User: How can a small helical binder grip a surface where positively charged side chains surround a tyrosine and polar loops? The target is a BRCT domain-containing protein from Ligilactobacillus salivarius.

Target sequence: MTFKNKCVVFTGSLQSMLRKDAIEKINAAGGIVKNYVSRETDYLVIAPRQLDMFEEERKSKKQIAAEKINMNGGEIKIISEEKFLSMLK

Starting minibinder: SLKDEIIAPEKNLVLTDKEDDEFYDLVMDLVEEDEAASEFMKKVIDGNPSSEEFIKGFIEIAKSL

Modelled complex:
Amino acid sequence: MTFKNKCVVFTGSLQSMLRKDAIEKINAAGGIVKNYVSRETDYLVIAPRQLDMFEEERKSKKQIAAEKINMNGGEIKIISEEKFLSMLK
Amino acid sequence: SLKDEIIAPEKNLVLTDKEDDEFYDLVMDLVEEDEAASEFMKKVIDGNPSSEEFIKGFIEIAKSL
């Protein structure tokens, strides 16, 4: 698995590494990272969120945007942090 | 270039993960309230901007109201 020529977007806080380190790994593989979701997004990585313990879980607006794009013919792969890590191998 | 070096790596681009999500949410809230802003941001995003260019696009909308 490779991120070559892939566009990755993150939401939430990675438990495994700093986001900047994940960005460096993706760049080294020939991919890019953006801070917004678009039809050019290949992967949206959903990491655990830093929620208030009384805060209701809700989808981030990044996830909502990706789902809307997919409903309109897009092919954004919404993946867990665990899947993301397996792809870095 | 010197301008690219000043802008790119270590300045004003480092948001915490939570701040990044909050910035994106604020952008989306703004464009939901204003049709012209929504169309402008769609054009910005369609241009496949860098993360810095996306932030600058939002700032431009905020100036234009």

Model: It has to replace the water around those groups with suitable partners. Here binder helix 2 presents carboxylates to target Arg19, Lys61 and Lys62, while helices 3 and 4 and their connecting loop meet the stretch around target Tyr36. All structures and changes in binding are predictions, not measurements. Each mutant is compared with the parent sequence, meaning the best design so far.

User: What does D21S/S51A/F54R do to the binder?

Model: This mutant is far inferior by the score, with no reliable placement on the target. In the parent sequence, Asp21 hydrogen-bonds to target Thr11 and Gly12 and pairs with target Lys62, Ser51 bonds to target Asn35, and Phe54 rests on target Tyr36. Disturbing any of these could be responsible.

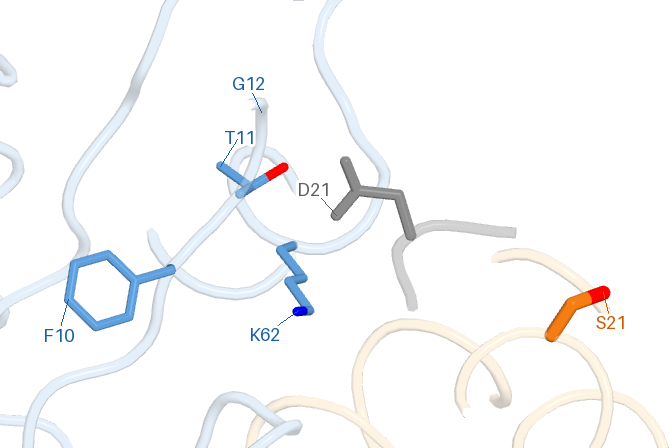
D21S is overlaid on the parent pose, with the old side chain gray, the new one orange, and target Thr11, Gly12 and Lys62 blue. These views use one predicted model apiece and draw its polar contacts as dashes; some don't hold up in repeat predictions, and the text doesn't count them.

User: And D20Y/S51H?

Model: By the score it is far inferior, and its binding mode is uncertain. Tyrosine cannot reproduce the salt bridges from binder Asp20 to target Arg19 and Lys62, and histidine adds bulk beside target Asn35. Either may contribute.

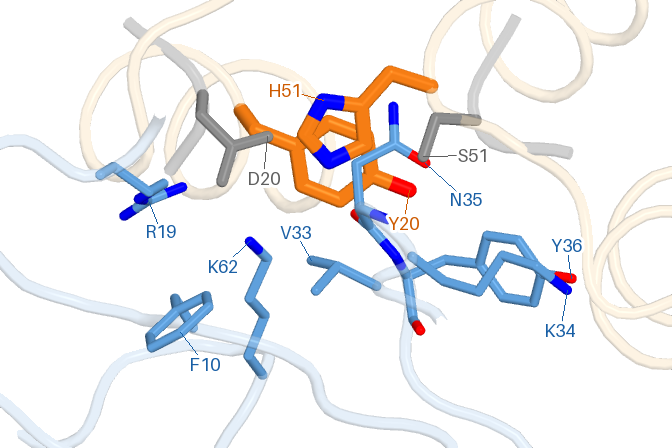
D20Y/S51H is superimposed on the parent pose near target Arg19, Asn35 and Lys62.

User: How does D17K/Y24T/I45Q fare?

Model: It is far inferior by the score, and no convincing complex emerges. Binder Asp17 pairs with target Arg19, so lysine probably brings repulsion. Threonine removes the ring lying against target Tyr36, Lys61 and Lys62, while glutamine puts a polar group by target Tyr36 and Ser38.

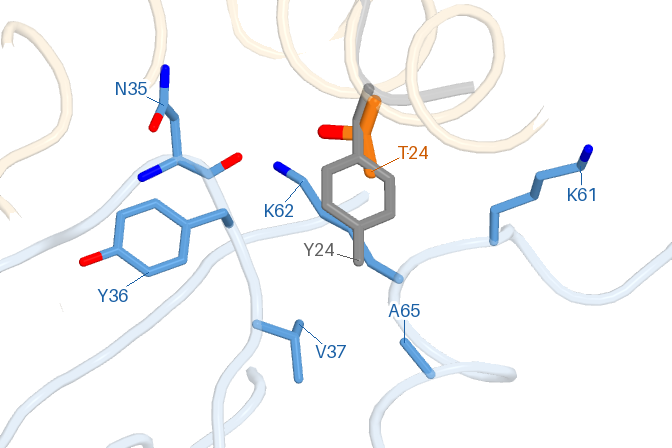
Y24T is placed on the parent pose beside target Tyr36, Lys61 and Lys62.

User: What about P9A/D46N?

Model: This mutant is superior by the score and becomes the parent sequence. Neither position touches the target consistently, before or after, and binder Glu32 loses its salt bridge to target Lys61. Alanine may suit helix 1 better than proline, but the contacts do not explain the gain.

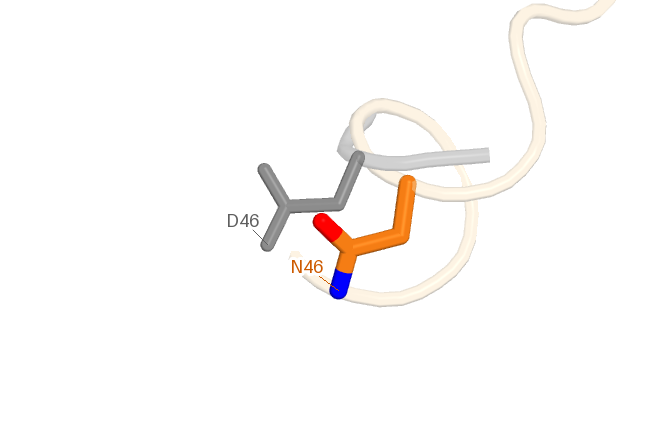
D46N is shown, with no target residue near enough to draw.

User: What comes of Y24E/I45M/P49R?

Model: The result is far inferior by the score, without a dependable pose. Binder Tyr24 and Pro49 both lie against target Tyr36 in the parent sequence, and charged replacements may cover that ring poorly. The effect of methionine near target Ser38 cannot be separated out.

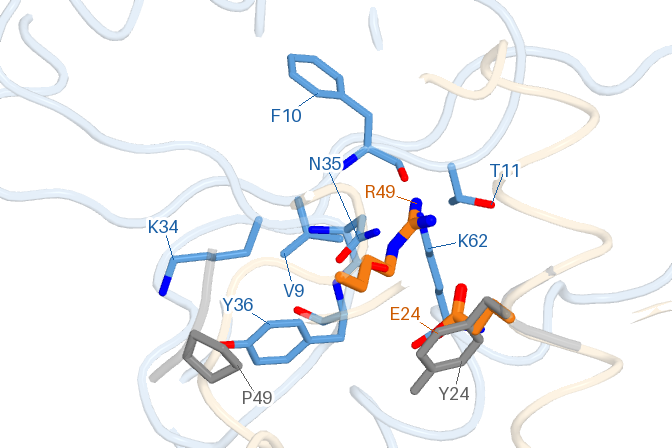
Y24E and P49R are overlaid on the parent pose near target Lys34, Tyr36 and Lys62.

User: How about D17S/S50Y?

Model: It ranks far inferior by the score and cannot be placed with confidence. Serine gives up the charge that binder Asp17 offers target Arg19, a plausible cost. Binder Ser50 only grazes target Lys34, though a large ring there might also interfere.

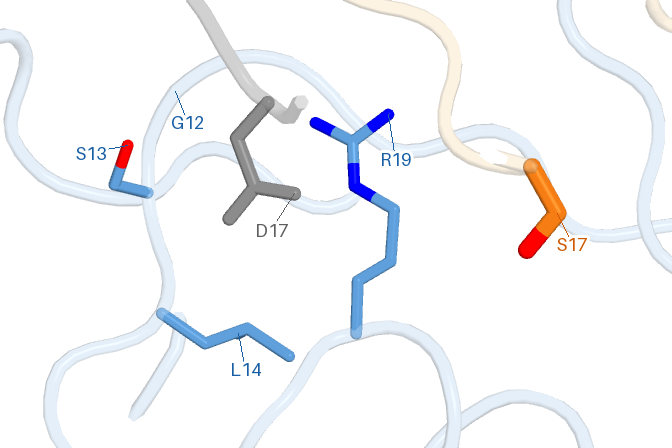
D17S is set on the parent pose beside target Ser13 and Arg19.

User: What happens with V44P/I45N?

Model: This pair is far inferior by the score. Binder residue 45 shifts from target Ser38 to Glu40, which binder Asn48 now also touches, and the backbone of binder Ser51 loses its hydrogen bond to target Asn35. Proline lacks an amide hydrogen and may distort helix 3, although asparagine could share the blame.

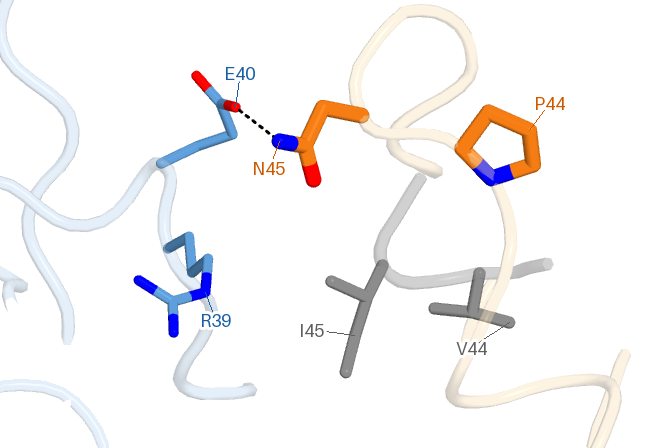
V44P/I45N appears near target Arg39 and Glu40, with the old binder overlaid on the new pose.

User: And V44W/F54E?

Model: Far inferior by the score, this mutant has no trustworthy pose. Binder Phe54 sits against target Asn35 and Tyr36, where a carboxylate would probably be costly to strip of water. Binder Val44 has no stable target contact in the parent sequence, but tryptophan could crowd its neighbours.

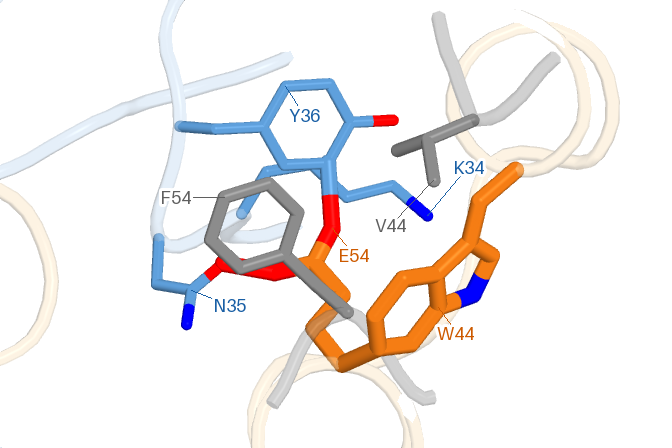
V44W/F54E is shown with target Lys34, Asn35 and Tyr36.

User: Where does I45S/F54E land?

Model: It too is far inferior by the score, with its position unresolved. The edits remove hydrophobic side chains that meet target Ser38 and Tyr36. Seeing F54E again raises suspicion of that edit without isolating it.

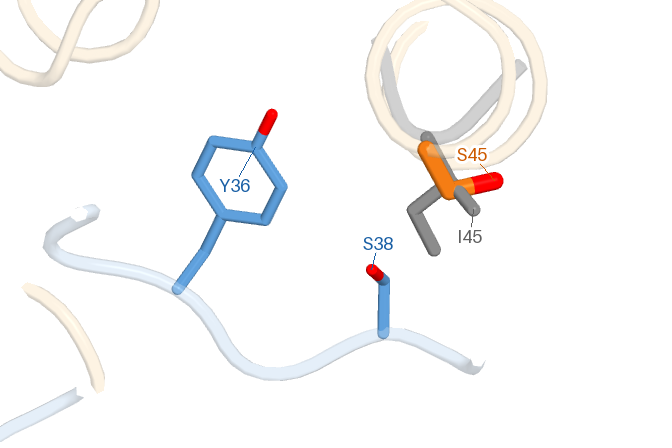
I45S is superimposed on the parent pose by target Tyr36 and Ser38.

User: What does D20E/D25Q do?

Model: The mutant is inferior by the score. Binder Glu20 keeps the salt bridges to target Arg19 and Lys62 and reaches target Asn35, while binder Gln25 still touches target Lys61. However, binder Asp21 trades target Thr11 for Arg19, and binder Asp17 loses its packing against target Ser13. The longer side chain may displace the acidic cluster, outweighing a new backbone bond between binder Ile45 and target Arg39.

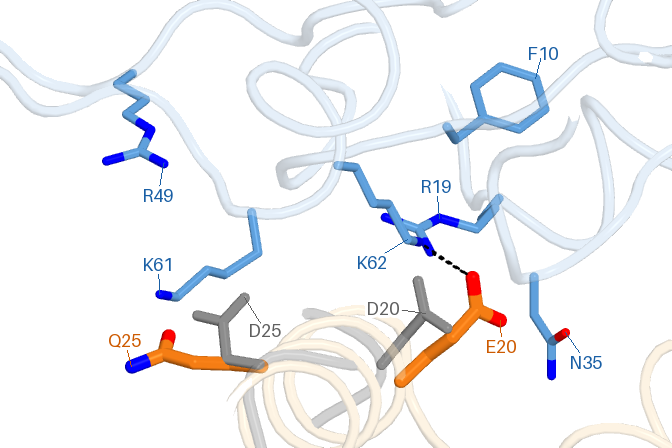
D20E/D25Q is drawn with target Arg19, Asn35, Lys61 and Lys62.

User: How does D4E/I45L/P49L compare?

Model: It is superior by the score, and all three edits enter the parent sequence. Binder residue 45 exchanges packing against target Ser38 for a backbone-to-backbone hydrogen bond with target Arg39, to which binder Asn46 now bonds too. Binder Leu49 preserves proline's contacts with target Lys34 and Tyr36, and binder Glu4 stays off the interface. Binder Ser51 swaps one bond to target Asn35 for another, and binder Asp21 loses its salt bridge to target Lys62. The new hold on Arg39 may explain the gain, but no single edit can claim it.

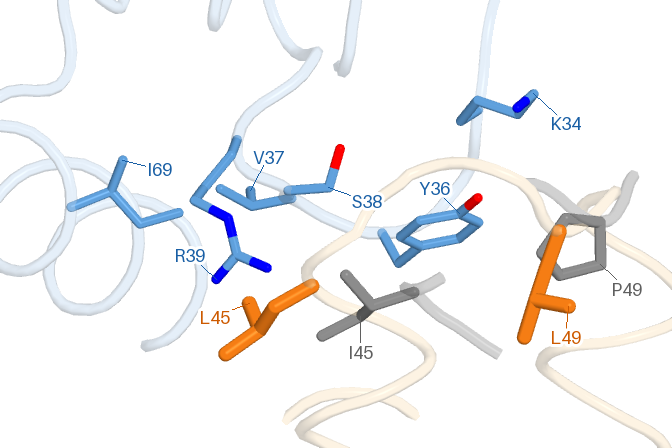
I45L and P49L are shown with target Lys34, Tyr36, Ser38 and Arg39.

User: What about D20M/N46Q/S51Y?

Model: By the score this is far inferior, and no clear binding mode appears. Methionine cannot form salt bridges with target Arg19 and Lys62, glutamine lengthens the side chain facing target Arg39, and tyrosine may crowd target Asn35.

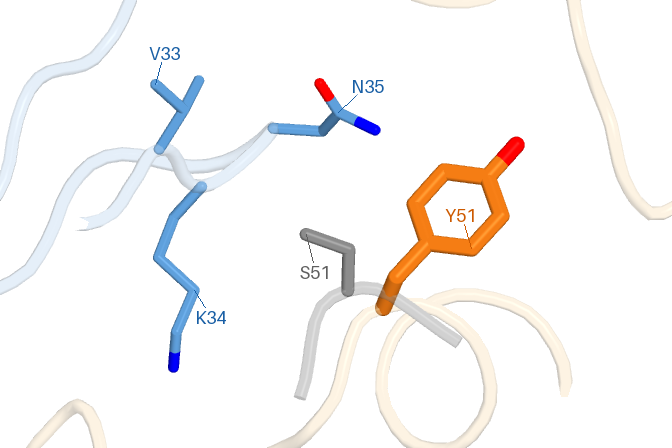
S51Y is drawn beside target Val33, Lys34 and Asn35.

User: And N46D/F54K?

Model: That mutant is far inferior by the score and lacks a credible pose. Binder Asn46 bonds to target Arg39 in the parent sequence, but the starting design docks with aspartate there. Suspicion therefore leans toward lysine replacing the ring against target Asn35 and Tyr36.

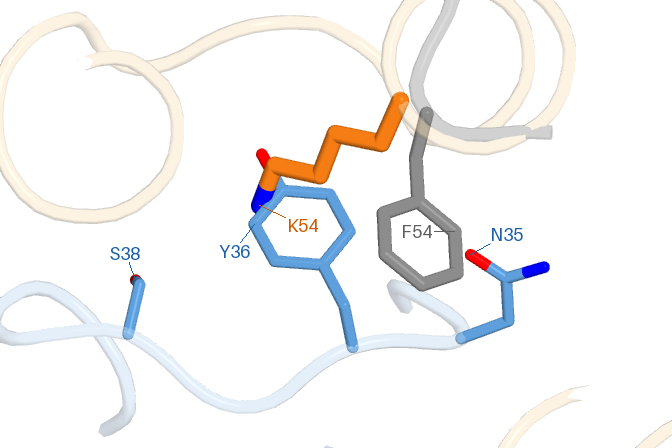
F54K is overlaid on the parent pose near target Asn35, Tyr36 and Ser38.

User: What comes of D34N/F40Y?

Model: It is superior by the score, so both edits join the parent sequence. Neither position makes a lasting target contact before or after. Elsewhere, the backbones of binder Gly47 and Ser51 gain hydrogen bonds to target Tyr36 and Asn35, respectively, suggesting an indirect effect through the binder's shape.

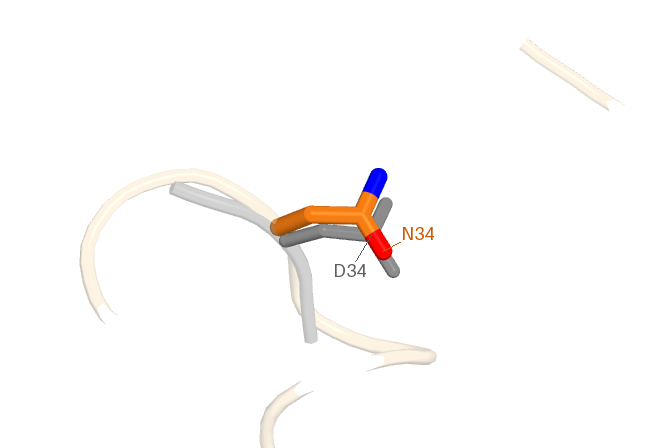
D34N is shown, with no target residue within drawing range.

User: How does D21E/E22K fare?

Model: It is about level by the score, and the parent sequence stays. Like aspartate, binder Glu21 hydrogen-bonds to target Thr11 and the Gly12 backbone, so either acid seems to fit. Binder residue 22 remains out of regular contact, which may be why reversing its charge is tolerated.

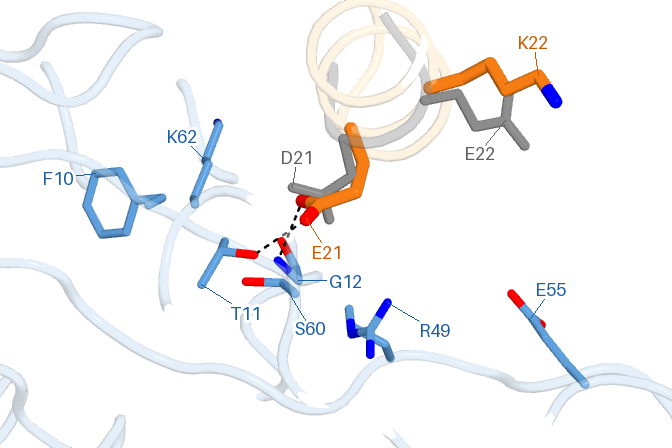
D21E/E22K is drawn with target Thr11, Gly12, Arg49 and Lys62.

User: What happens with Y24W/S51H?

Model: This mutant is inferior by the score. Binder Trp24 keeps tyrosine's partners, adds target Val37 and Ala65, and bonds to the backbone of target Lys61. Binder His51 touches target Lys34 and Asn35 but exchanges serine's hydrogen bonds with Asn35 for one to the target Val33 backbone. Binder Met28 also loses target Lys61, and binder Gly47 its bond to target Lys34. The larger rings apparently gain contact at the expense of the surrounding fit.

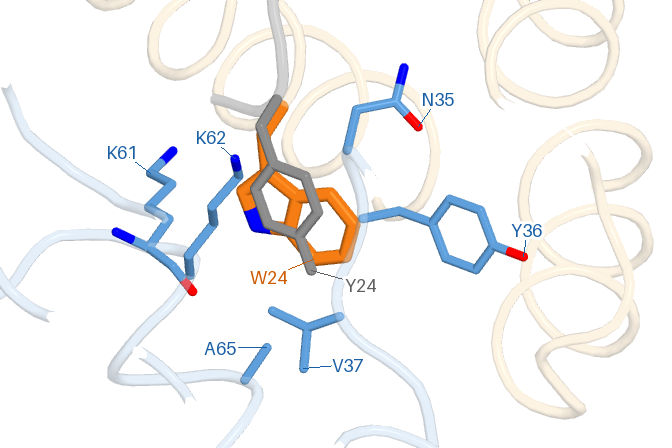
Y24W is shown among target Tyr36, Val37, Lys61, Lys62 and Ala65.

User: And D20E/N46Y?

Model: The pair is inferior by the score. Binder Glu20 keeps target Arg19 and touches Asn35 but loses Lys62, while binder Tyr46 gives up the bond to target Arg39 and merely brushes Glu40. Binder Asp17 loses target Ser13, and binder Asp21 again trades target Thr11 for Arg19. Both D20E mutants show this shift, which points to the extra methylene as its cause.

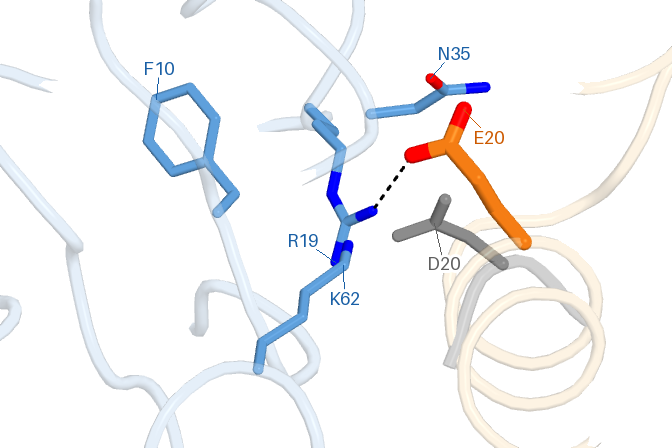
D20E is drawn with target Phe10, Arg19, Asn35 and Lys62.

User: Which design is best overall?

Model: The one carrying D4E/P9A/D34N/F40Y/I45L/D46N/P49L is far superior to the start by the score, and its interface is predicted with confidence.

Final sequence: SLKEEIIAAEKNLVLTDKEDDEFYDLVMDLVEENEAASEYMKKVLNGNLSSEEFIKGFIEIAKSL

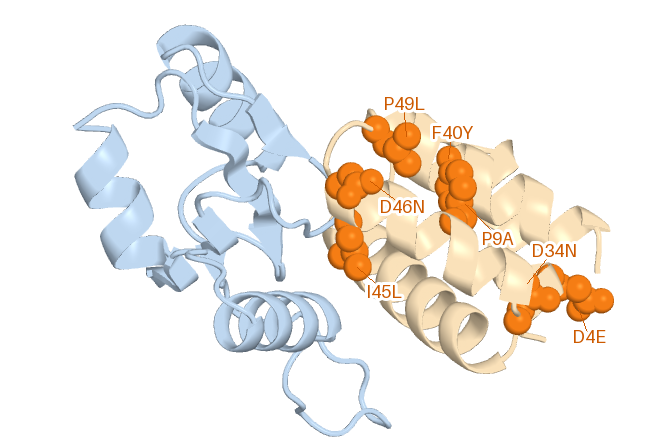
The final complex shows the target in pale blue and the binder in pale orange, with side chains that differ from the start as orange spheres.

User: What does this target want from a binder?

Model: The predictions favor an acidic face on helix 2. Binder Asp17 meets target Ser13 and Arg19, binder Asp20 bridges target Arg19 and Lys62, and either acid at binder position 21 bonds to target Thr11 and Gly12. Binder Asp25, Met28 and Asp29 flank target Lys61.

They also favor hydrophobic cover for target Tyr36, supplied by binder Tyr24, Val44, Leu49 and Phe54. Alongside it, the backbones of binder Leu45, Gly47 and Leu49 bond to the target stretch from Lys34 to Arg39, binder Asn46 engages target Arg39, and the small binder Ser51 fits against target Asn35. Edits away from the interface can help as well.

The predictions disfavor mutants that remove the acids at binder positions 17, 20 or 21, lengthen Asp20, put charge at 24, 49 or 54, enlarge Ser51, or place proline in helix 3. Because these edits all come in combinations, each individual preference remains an inference.